A nanobody against the ribosomal silencing factor RsfS

The starting design is a nanobody modelled against helices, strands and loops of bacterial RsfS. All structures and effects described here are computational predictions, assessed at the interface, rather than measurements.

Target sequence: MNLTLRDTLAVIAEAVSDKKGTEPVFLDLRGVVDYLDVICITSGETSLQNRAVADRVVERLKNCDIIPLSLQGYEDGSWILLDYGAFVVHVMLPELRSFYRLEELWSEGRLITV

Starting nanobody: QVQLVESGGGLVQAGGSLRLSCAASGSLSNLLAMGWYRQAPGKQRELVAAINRGGTTKYADSVKGRFTISRDNAKNTVYLQMNSLKPGDTAVYYCNLEKLSRGALAPYWGQGTQVTVSS

The predicted pose of the binder on its target:
């Protein structure tokens, strides 16, 4: 019923790939901050694709009894955030991802190969 | 908590200039960007200009070449220099600050300052 962190990230990675999400990055923040274990950042080329990626992630995690605490930005679709508590998933248009440079904000995080 | 205080709006003739200021205070850790949005009567709020942590700027097409965003990091203040103003620039201008709190997006908005451009 409860997946390991590694298994959970694999589910996310597969869901992103299923909907052709691009450049997924997983950052391990354990030991960097107290309340967040992993941040996932990926992109879709359109708001519609971002919503499709987010929907697939939610669907696949729900099949594993993992439900988000909240959703942000879904209706607009340019920057969707899925908040699962221990991890968060950002689905962003490439221009917003480039502008905000989220990976640089948490440069102390370790990349996770999934 | 973040507070944003805008100033510098007002009435100006077409072709004129205004400079908007927005001072940020409070908890500013994990700041992503600051910027300006505007909302004209009957229209949706739209991006005017933004500046990220590294100083990279972006602008709406309708204001490129006329407006300049800049930031004074020591004062946590962003400015919007608005030149060659047109009646179509008439709107309430809102300061925006985007930061992350526990990995989630936390946007903050100022109260807005009116800019009116007469023909």
């Amino acid at each position: 019923m409860n997946l390991t962190l590694r298994d959970t990230l694999a589910v996310i990675a597969e869901a992103v790939s299923d909907k052709k999400g691009t450049e997924p990055v997983f950052l391990d923040l354990r030991g960097v901050v107290d309340y967040l274990d992993v941040i996932c950042i990926t992109s879709g080329e359109t708001s519609l694709q971002n919503r499709a990626v987010a929907d697939r992630v939610v669907e696949r995690l729900k099949n594993c009894d993992i439900i988000p605490l909240s959703l942000q930005g879904y209706e607009d679709g340019s920057w969707i955030l899925l908040d699962y508590g221990a991890f968060v998933v950002h689905v962003m248009l490439p221009e917003l991802r480039s502008f905000y440079r989220l990976e640089e904000l948490w440069s102390e995080g370790r990349l996770i190969t999934v | 908590q973040v507070q944003l205080v805008e100033s510098g709006g007002g009435l100006v003739q077409a072709g004129g200039s205004l400079r908007l200021s927005c001072a940020a205070s409070g908890s500013l850790s994990n700041l992503l960007a600051m910027g300006w949005y505007r909302q004209a009567p009957g229209k949706q709020r739209e991006l005017v200009a933004a500046i990220n942590r590294g100083g990279t700027t972006k602008y709406a097409d309708s204001v490129k070449g006329r407006f300049t965003i800049s930031r004074d990091n020591a004062k946590n203040t962003v400015y919007l220099q608005m030149n060659s103003l047109k009646p179509g620039d008439t709107a309430v201008y809102y300061c925006n600050l985007e930061k992350l709190s526990r990995g989630a997006l936390a946007p903050y908005w100022g109260q807005g300052t009116q800019v009116t451009v007469s023909s």

Residues are numbered sequentially along each chain, not by an antibody scheme. The binder's CDR1 and CDR2 loops gather around target Phe99, Tyr100 and Leu105, while CDR3 reaches across to target Tyr35, Gln72, Trp79 and His90.

Round 1 tests R53S in CDR2. Binder Arg53 hydrogen-bonds to the backbone of target Tyr100 and Arg101 and rests on target Leu105. With R53S in place, the target is predicted to be engaged about as well as before, and Arg53 stays. Serine makes no lasting contact, a loss perhaps offset by removing a positive charge near target Arg101.

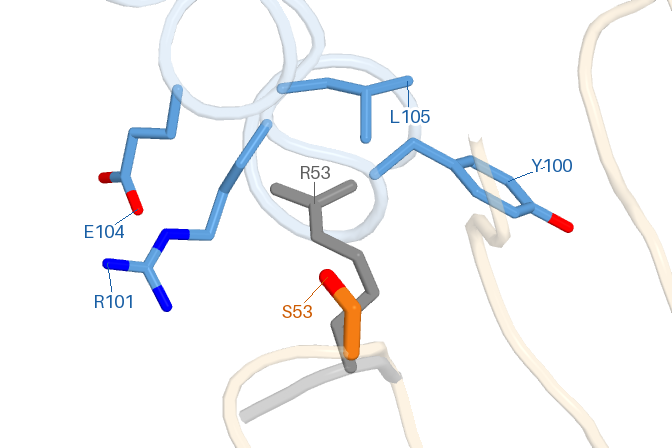
R53S, with the old side chain gray, the new one orange, and target Tyr100, Arg101 and Leu105 blue. Throughout, dashed lines are the polar contacts of just the one model drawn; the text counts only contacts that most of the models share.

Round 2 makes G103R in CDR3, where the glycine backbone hydrogen-bonds to target His90. The verdict is improved predicted binding, and this becomes the working design. Binder Arg103 forms a salt bridge with target Asp83 and lies against Leu36, Gly85 and Val88. Charge pairing and added packing probably both help.

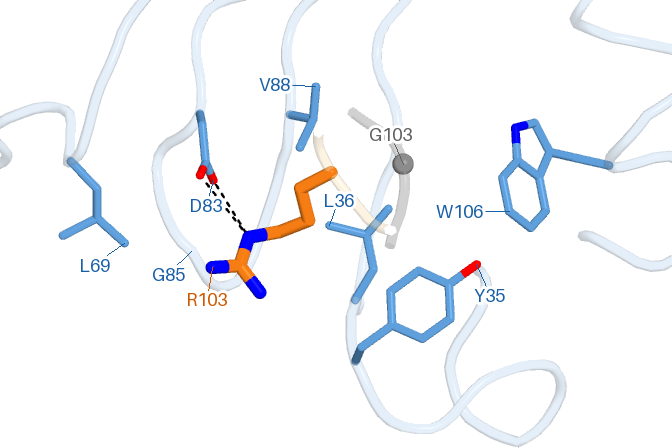
G103R with target Leu36, Asp83, Gly85 and Val88.

Round 3 introduces L100Q at a CDR3 leucine touching target Trp106. For this variant, computed affinity improves, and the mutation is kept. Glutamine preserves the packing and adds a hydrogen bond to Trp106, which plausibly outweighs binder Leu32 losing touch with target Trp79.

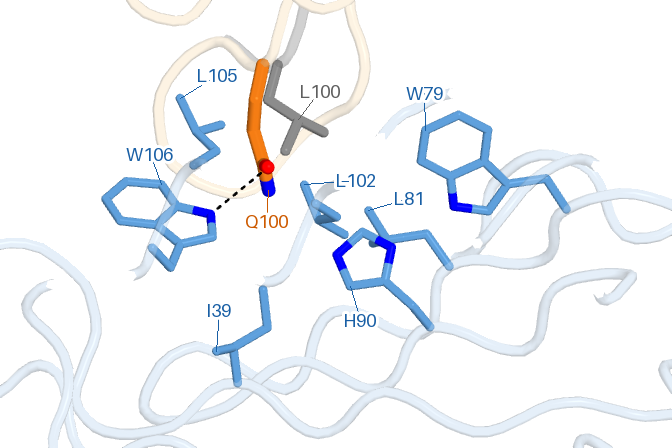
L100Q with target His90, Leu105 and Trp106.

Round 4 tests L105Q in CDR3. Binder Leu105 hydrogen-bonds through its backbone to target Gln72 and sits against Trp79 and Leu81. With L105Q in place, modelled engagement is worse than for the working design, so leucine stays. Glutamine retains Gln72 and Trp79 but loses Leu81, a hydrophobic contact that may matter in this version of the loop.

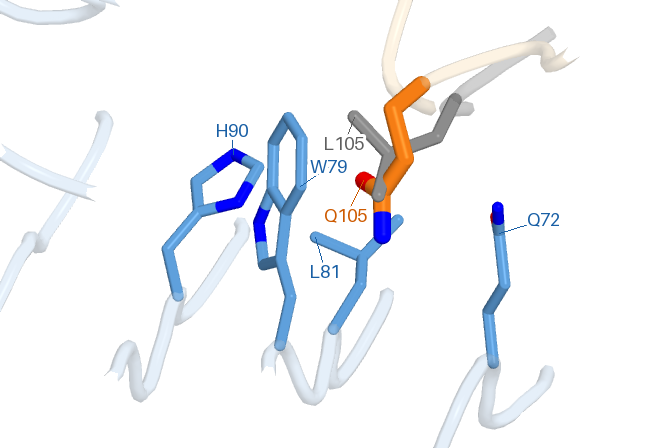
L105Q with target Gln72, Trp79 and Leu81.

Round 5 makes R103A, replacing the arginine paired with target Asp83. The verdict is sharply reduced predicted binding, and the mutation is dropped. No reliable bound arrangement emerges, probably because alanine offers neither the charge nor the reach of arginine.

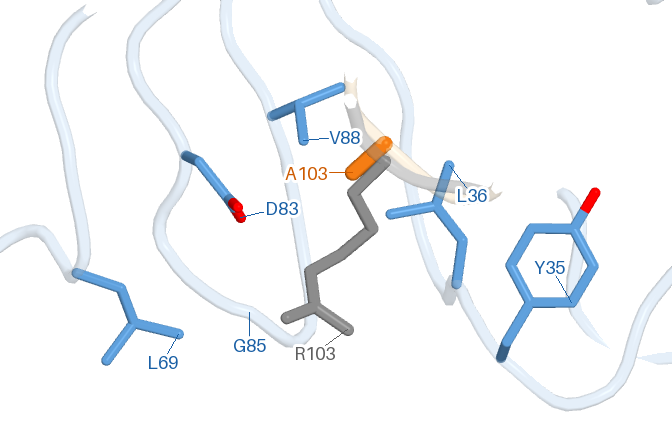
R103A with target Leu36, Asp83 and Val88.

Round 6 combines R102V and R103Q, at arginines that respectively touch target Tyr35 and pair with Asp83. For this variant, predicted affinity declines steeply, and both arginines stay. The binder cannot be placed with confidence. Losing the salt bridge is a likely cause, although the mutations' effects cannot be separated.

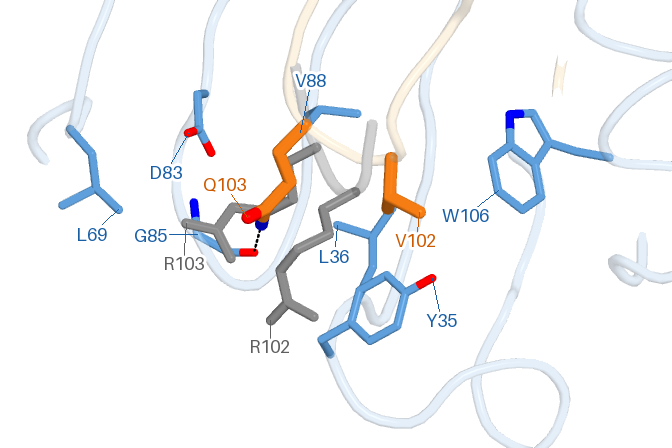
R102V and R103Q with target Tyr35, Leu36 and Asp83.

Round 7 introduces L32I at a CDR1 leucine resting on target Tyr100. With L32I in place, the target is expected to be engaged far less well, and leucine is retained. Isoleucine touches target Tyr100 and Leu102, but binder Glu98 loses target Tyr100 and binder Leu105 loses target Leu81. Branching closer to the backbone may shift how the nanobody sits.

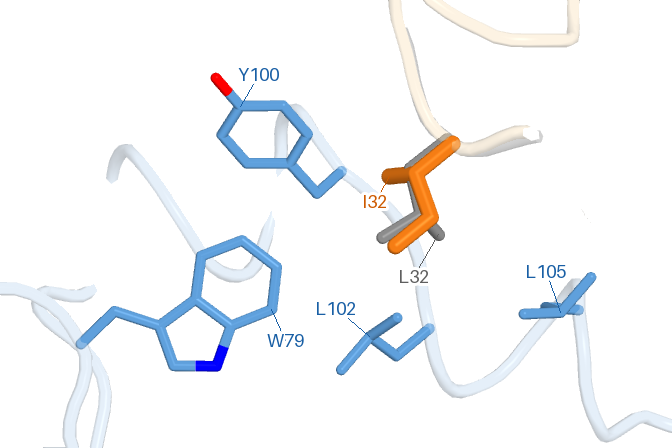
L32I with target Trp79, Tyr100 and Leu102.

Round 8 pairs Q100Y with R102G, at residues contacting target Trp106 and Tyr35, respectively. The verdict is greatly reduced computed binding, and neither is kept. The tyrosine hydrogen-bonds to target His90 instead of Trp106, while the glycine only grazes Tyr35 and Leu36. Binder Arg103 gains hydrogen bonds to the target backbone but loses its packing against Leu36 and Val88. This rearrangement may be costly, though neither mutation can be singled out.

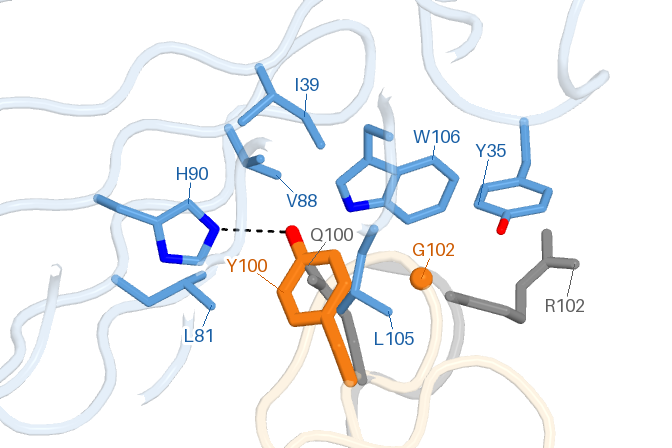
Q100Y and R102G with target Tyr35, His90 and Trp106.

Round 9 tests R53K, where the arginine now leans on target Leu105. For this variant, modelled affinity declines, and arginine stays. Lysine finds no stable partner, and binder Leu105 loses target Leu81. Since serine also gave up contact here without penalty in the starting design, the local contacts do not explain the decline.

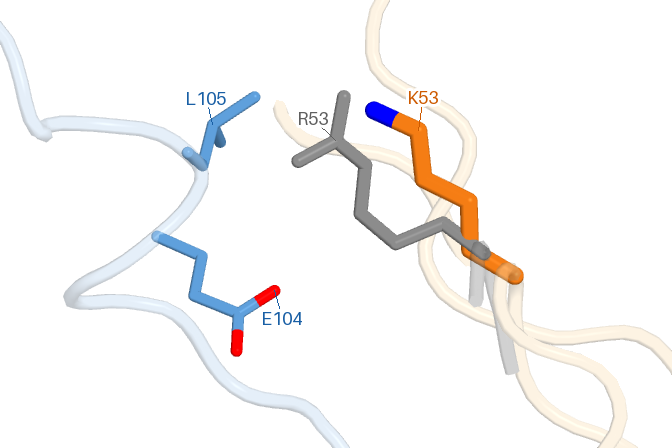
R53K with target Glu104 and Leu105.

Round 10 combines N52W and R53V in CDR2. Binder Asn52 touches target Phe99 and hydrogen-bonds to its backbone, while binder Arg53 meets target Leu105. With both mutations in place, predicted engagement is far worse, and the pair is discarded. No dependable pose is found. Tryptophan may be too bulky for the asparagine's site, but its effect is not isolated.

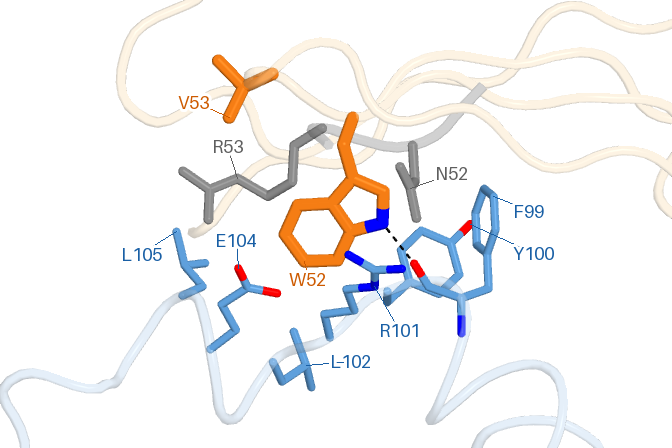
N52W and R53V with target Phe99, Tyr100 and Leu105.

Round 11 makes R103L, at the arginine contacting target Leu36, Asp83, Gly85 and Val88. The verdict is much weaker predicted binding, so Arg103 remains. The binder's placement is again uncertain, suggesting that hydrophobic bulk cannot substitute for a long, positively charged side chain.

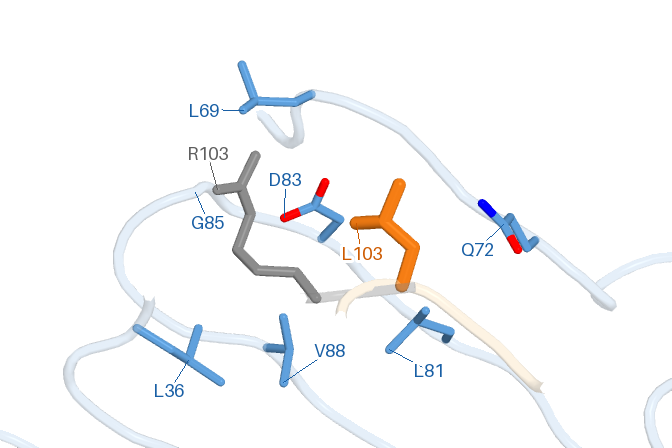
R103L with target Leu36, Asp83 and Val88.

Round 12 pairs A104L with L105I in CDR3. Binder Ala104 only brushes target Gln72 and Leu81, while binder Leu105 contacts target Gln72, Trp79 and Leu81. For this variant, computed affinity improves, and both mutations are carried forward. The new leucine lies against target Gln72, Leu81 and Asp83, and the isoleucine keeps the backbone bond to Gln72 while touching Trp79 and His90. Together they probably cover the target's strands more fully.

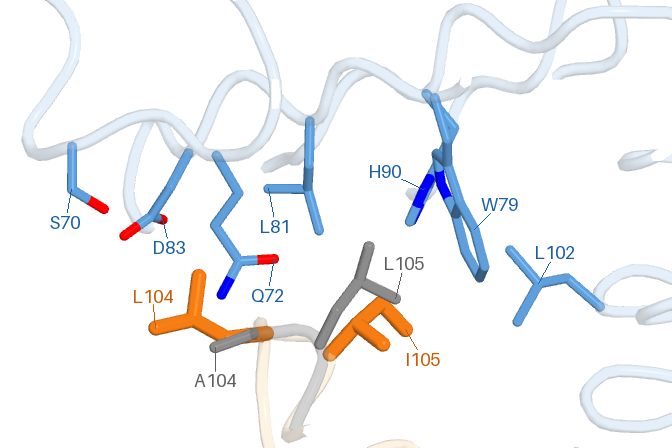
A104L and L105I with target Gln72, Trp79, Leu81, Asp83 and His90.

Round 13 combines I105Q and P107S in CDR3. The isoleucine contacts target Gln72, Trp79 and His90, and the proline has no persistent contact. With both mutations in place, the target is predicted to be engaged better, and this becomes the working design. Glutamine keeps the Gln72 bond and Trp79 packing, serine has no steady partner, and binder Gln100 trades packing against target Trp106 for Leu102. These contacts do not clearly explain the gain. Glutamine fared worse in round 4, so its changed neighbours may matter.

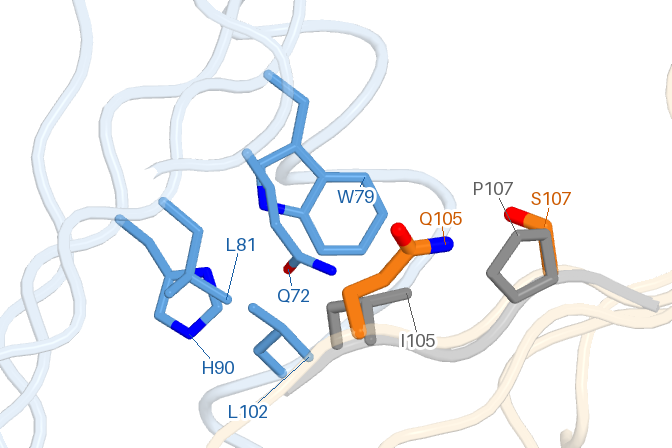
I105Q and P107S with target Gln72, Trp79 and His90.

Round 14 tests A50P and T56N in CDR2, where the alanine touches target Phe99 and the threonine hydrogen-bonds to target Arg101. The verdict is reduced modelled binding, and neither is kept. Both contacts survive, but binder Ala33 loses target Phe99, possibly because the pair subtly alters the backbone around that ring.

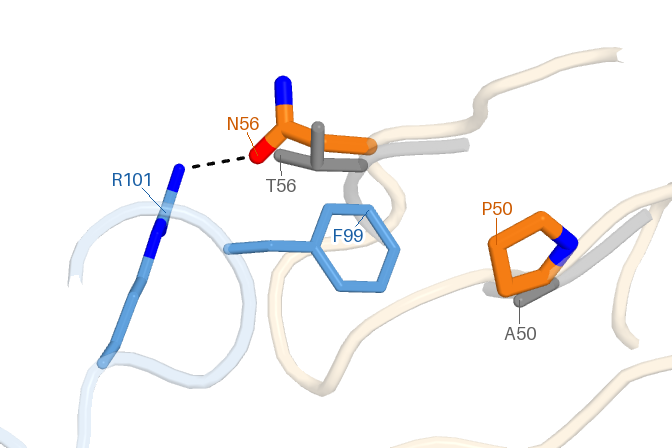
A50P and T56N with target Phe99 and Arg101.

Round 15 pairs L32Y with L104Y. Binder Leu32 touches target Tyr100 and Leu102, and binder Leu104 touches target Gln72 and Asp83. For this variant, predicted affinity declines sharply, and both leucines stay. Binder Tyr32 additionally reaches target Trp79 and Leu105, and binder Tyr104 adds a hydrogen bond to target Asp83. The extra contacts do not account for the decline, though the larger rings may strain the fit.

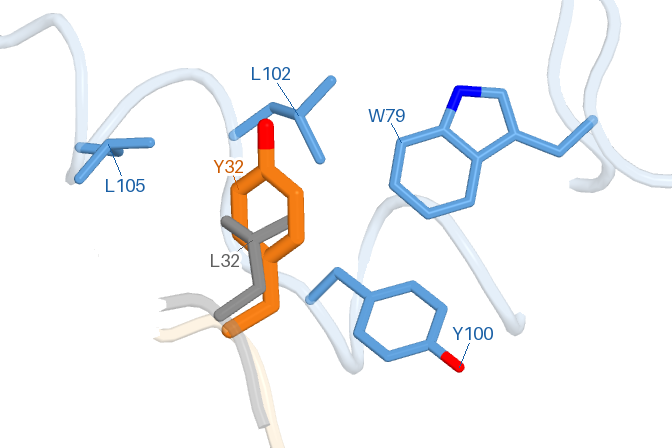
L32Y with target Trp79, Tyr100, Leu102 and Leu105.

Round 16 combines L32A and Q105L. The leucine rests on target Tyr100 and Leu102, and the glutamine contacts target Gln72 and Trp79. With both mutations in place, computed engagement is far worse, and the pair is dropped. No trustworthy pose emerges. Earlier designs tolerated leucine at binder position 105, so lost packing at position 32 is the likelier cause, though it is not tested alone.

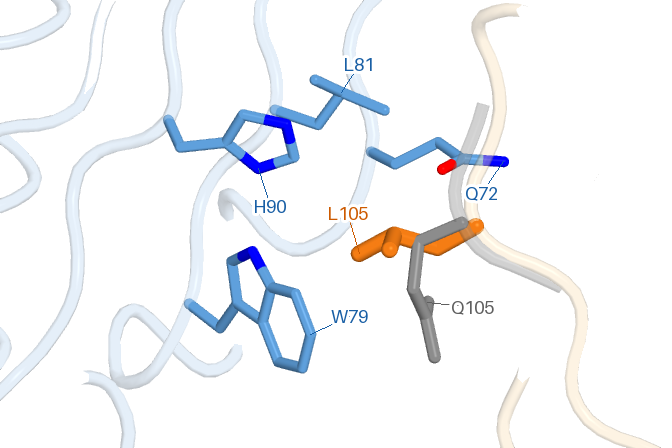
Q105L with target Gln72, Trp79, Leu81 and His90.

The best design overall comes from round 13 and carries L100Q, G103R, A104L, L105Q and P107S relative to the start. It is predicted to bind far better than the starting design, with a confidently modelled interface.

Final nanobody: QVQLVESGGGLVQAGGSLRLSCAASGSLSNLLAMGWYRQAPGKQRELVAAINRGGTTKYADSVKGRFTISRDNAKNTVYLQMNSLKPGDTAVYYCNLEKQSRRLQASYWGQGTQVTVSS

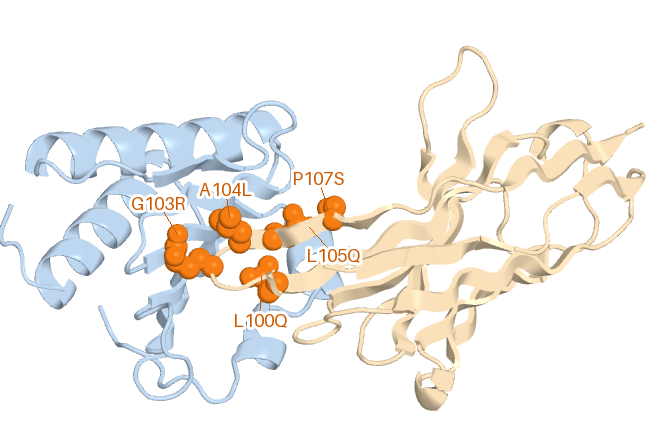
The final complex, with the target pale blue, the binder pale orange and side chains that differ from the start as orange spheres.

Against RsfS, the predictions most clearly favor arginine at binder position 103, paired with target Asp83. They also favor glutamine at binder position 100, beside the target's helical patch, and leucine at 104 over its strands, although the latter arrived with another mutation. Binder position 105 keeps a backbone bond to target Gln72 and packing against Trp79 with leucine, isoleucine or glutamine, and the preferred side chain appears to depend on its neighbours. Around target Phe99, Tyr100 and Leu105, the predictions favor retaining binder Leu32, Ala50, Asn52 and Arg53. They disfavor shorter, uncharged residues at binder position 103, isoleucine at 32 and lysine at 53. On the weaker evidence of paired mutations, they also disfavor shrinking binder Leu32, removing Arg102, or placing aromatic rings at positions 32, 52, 100 and 104.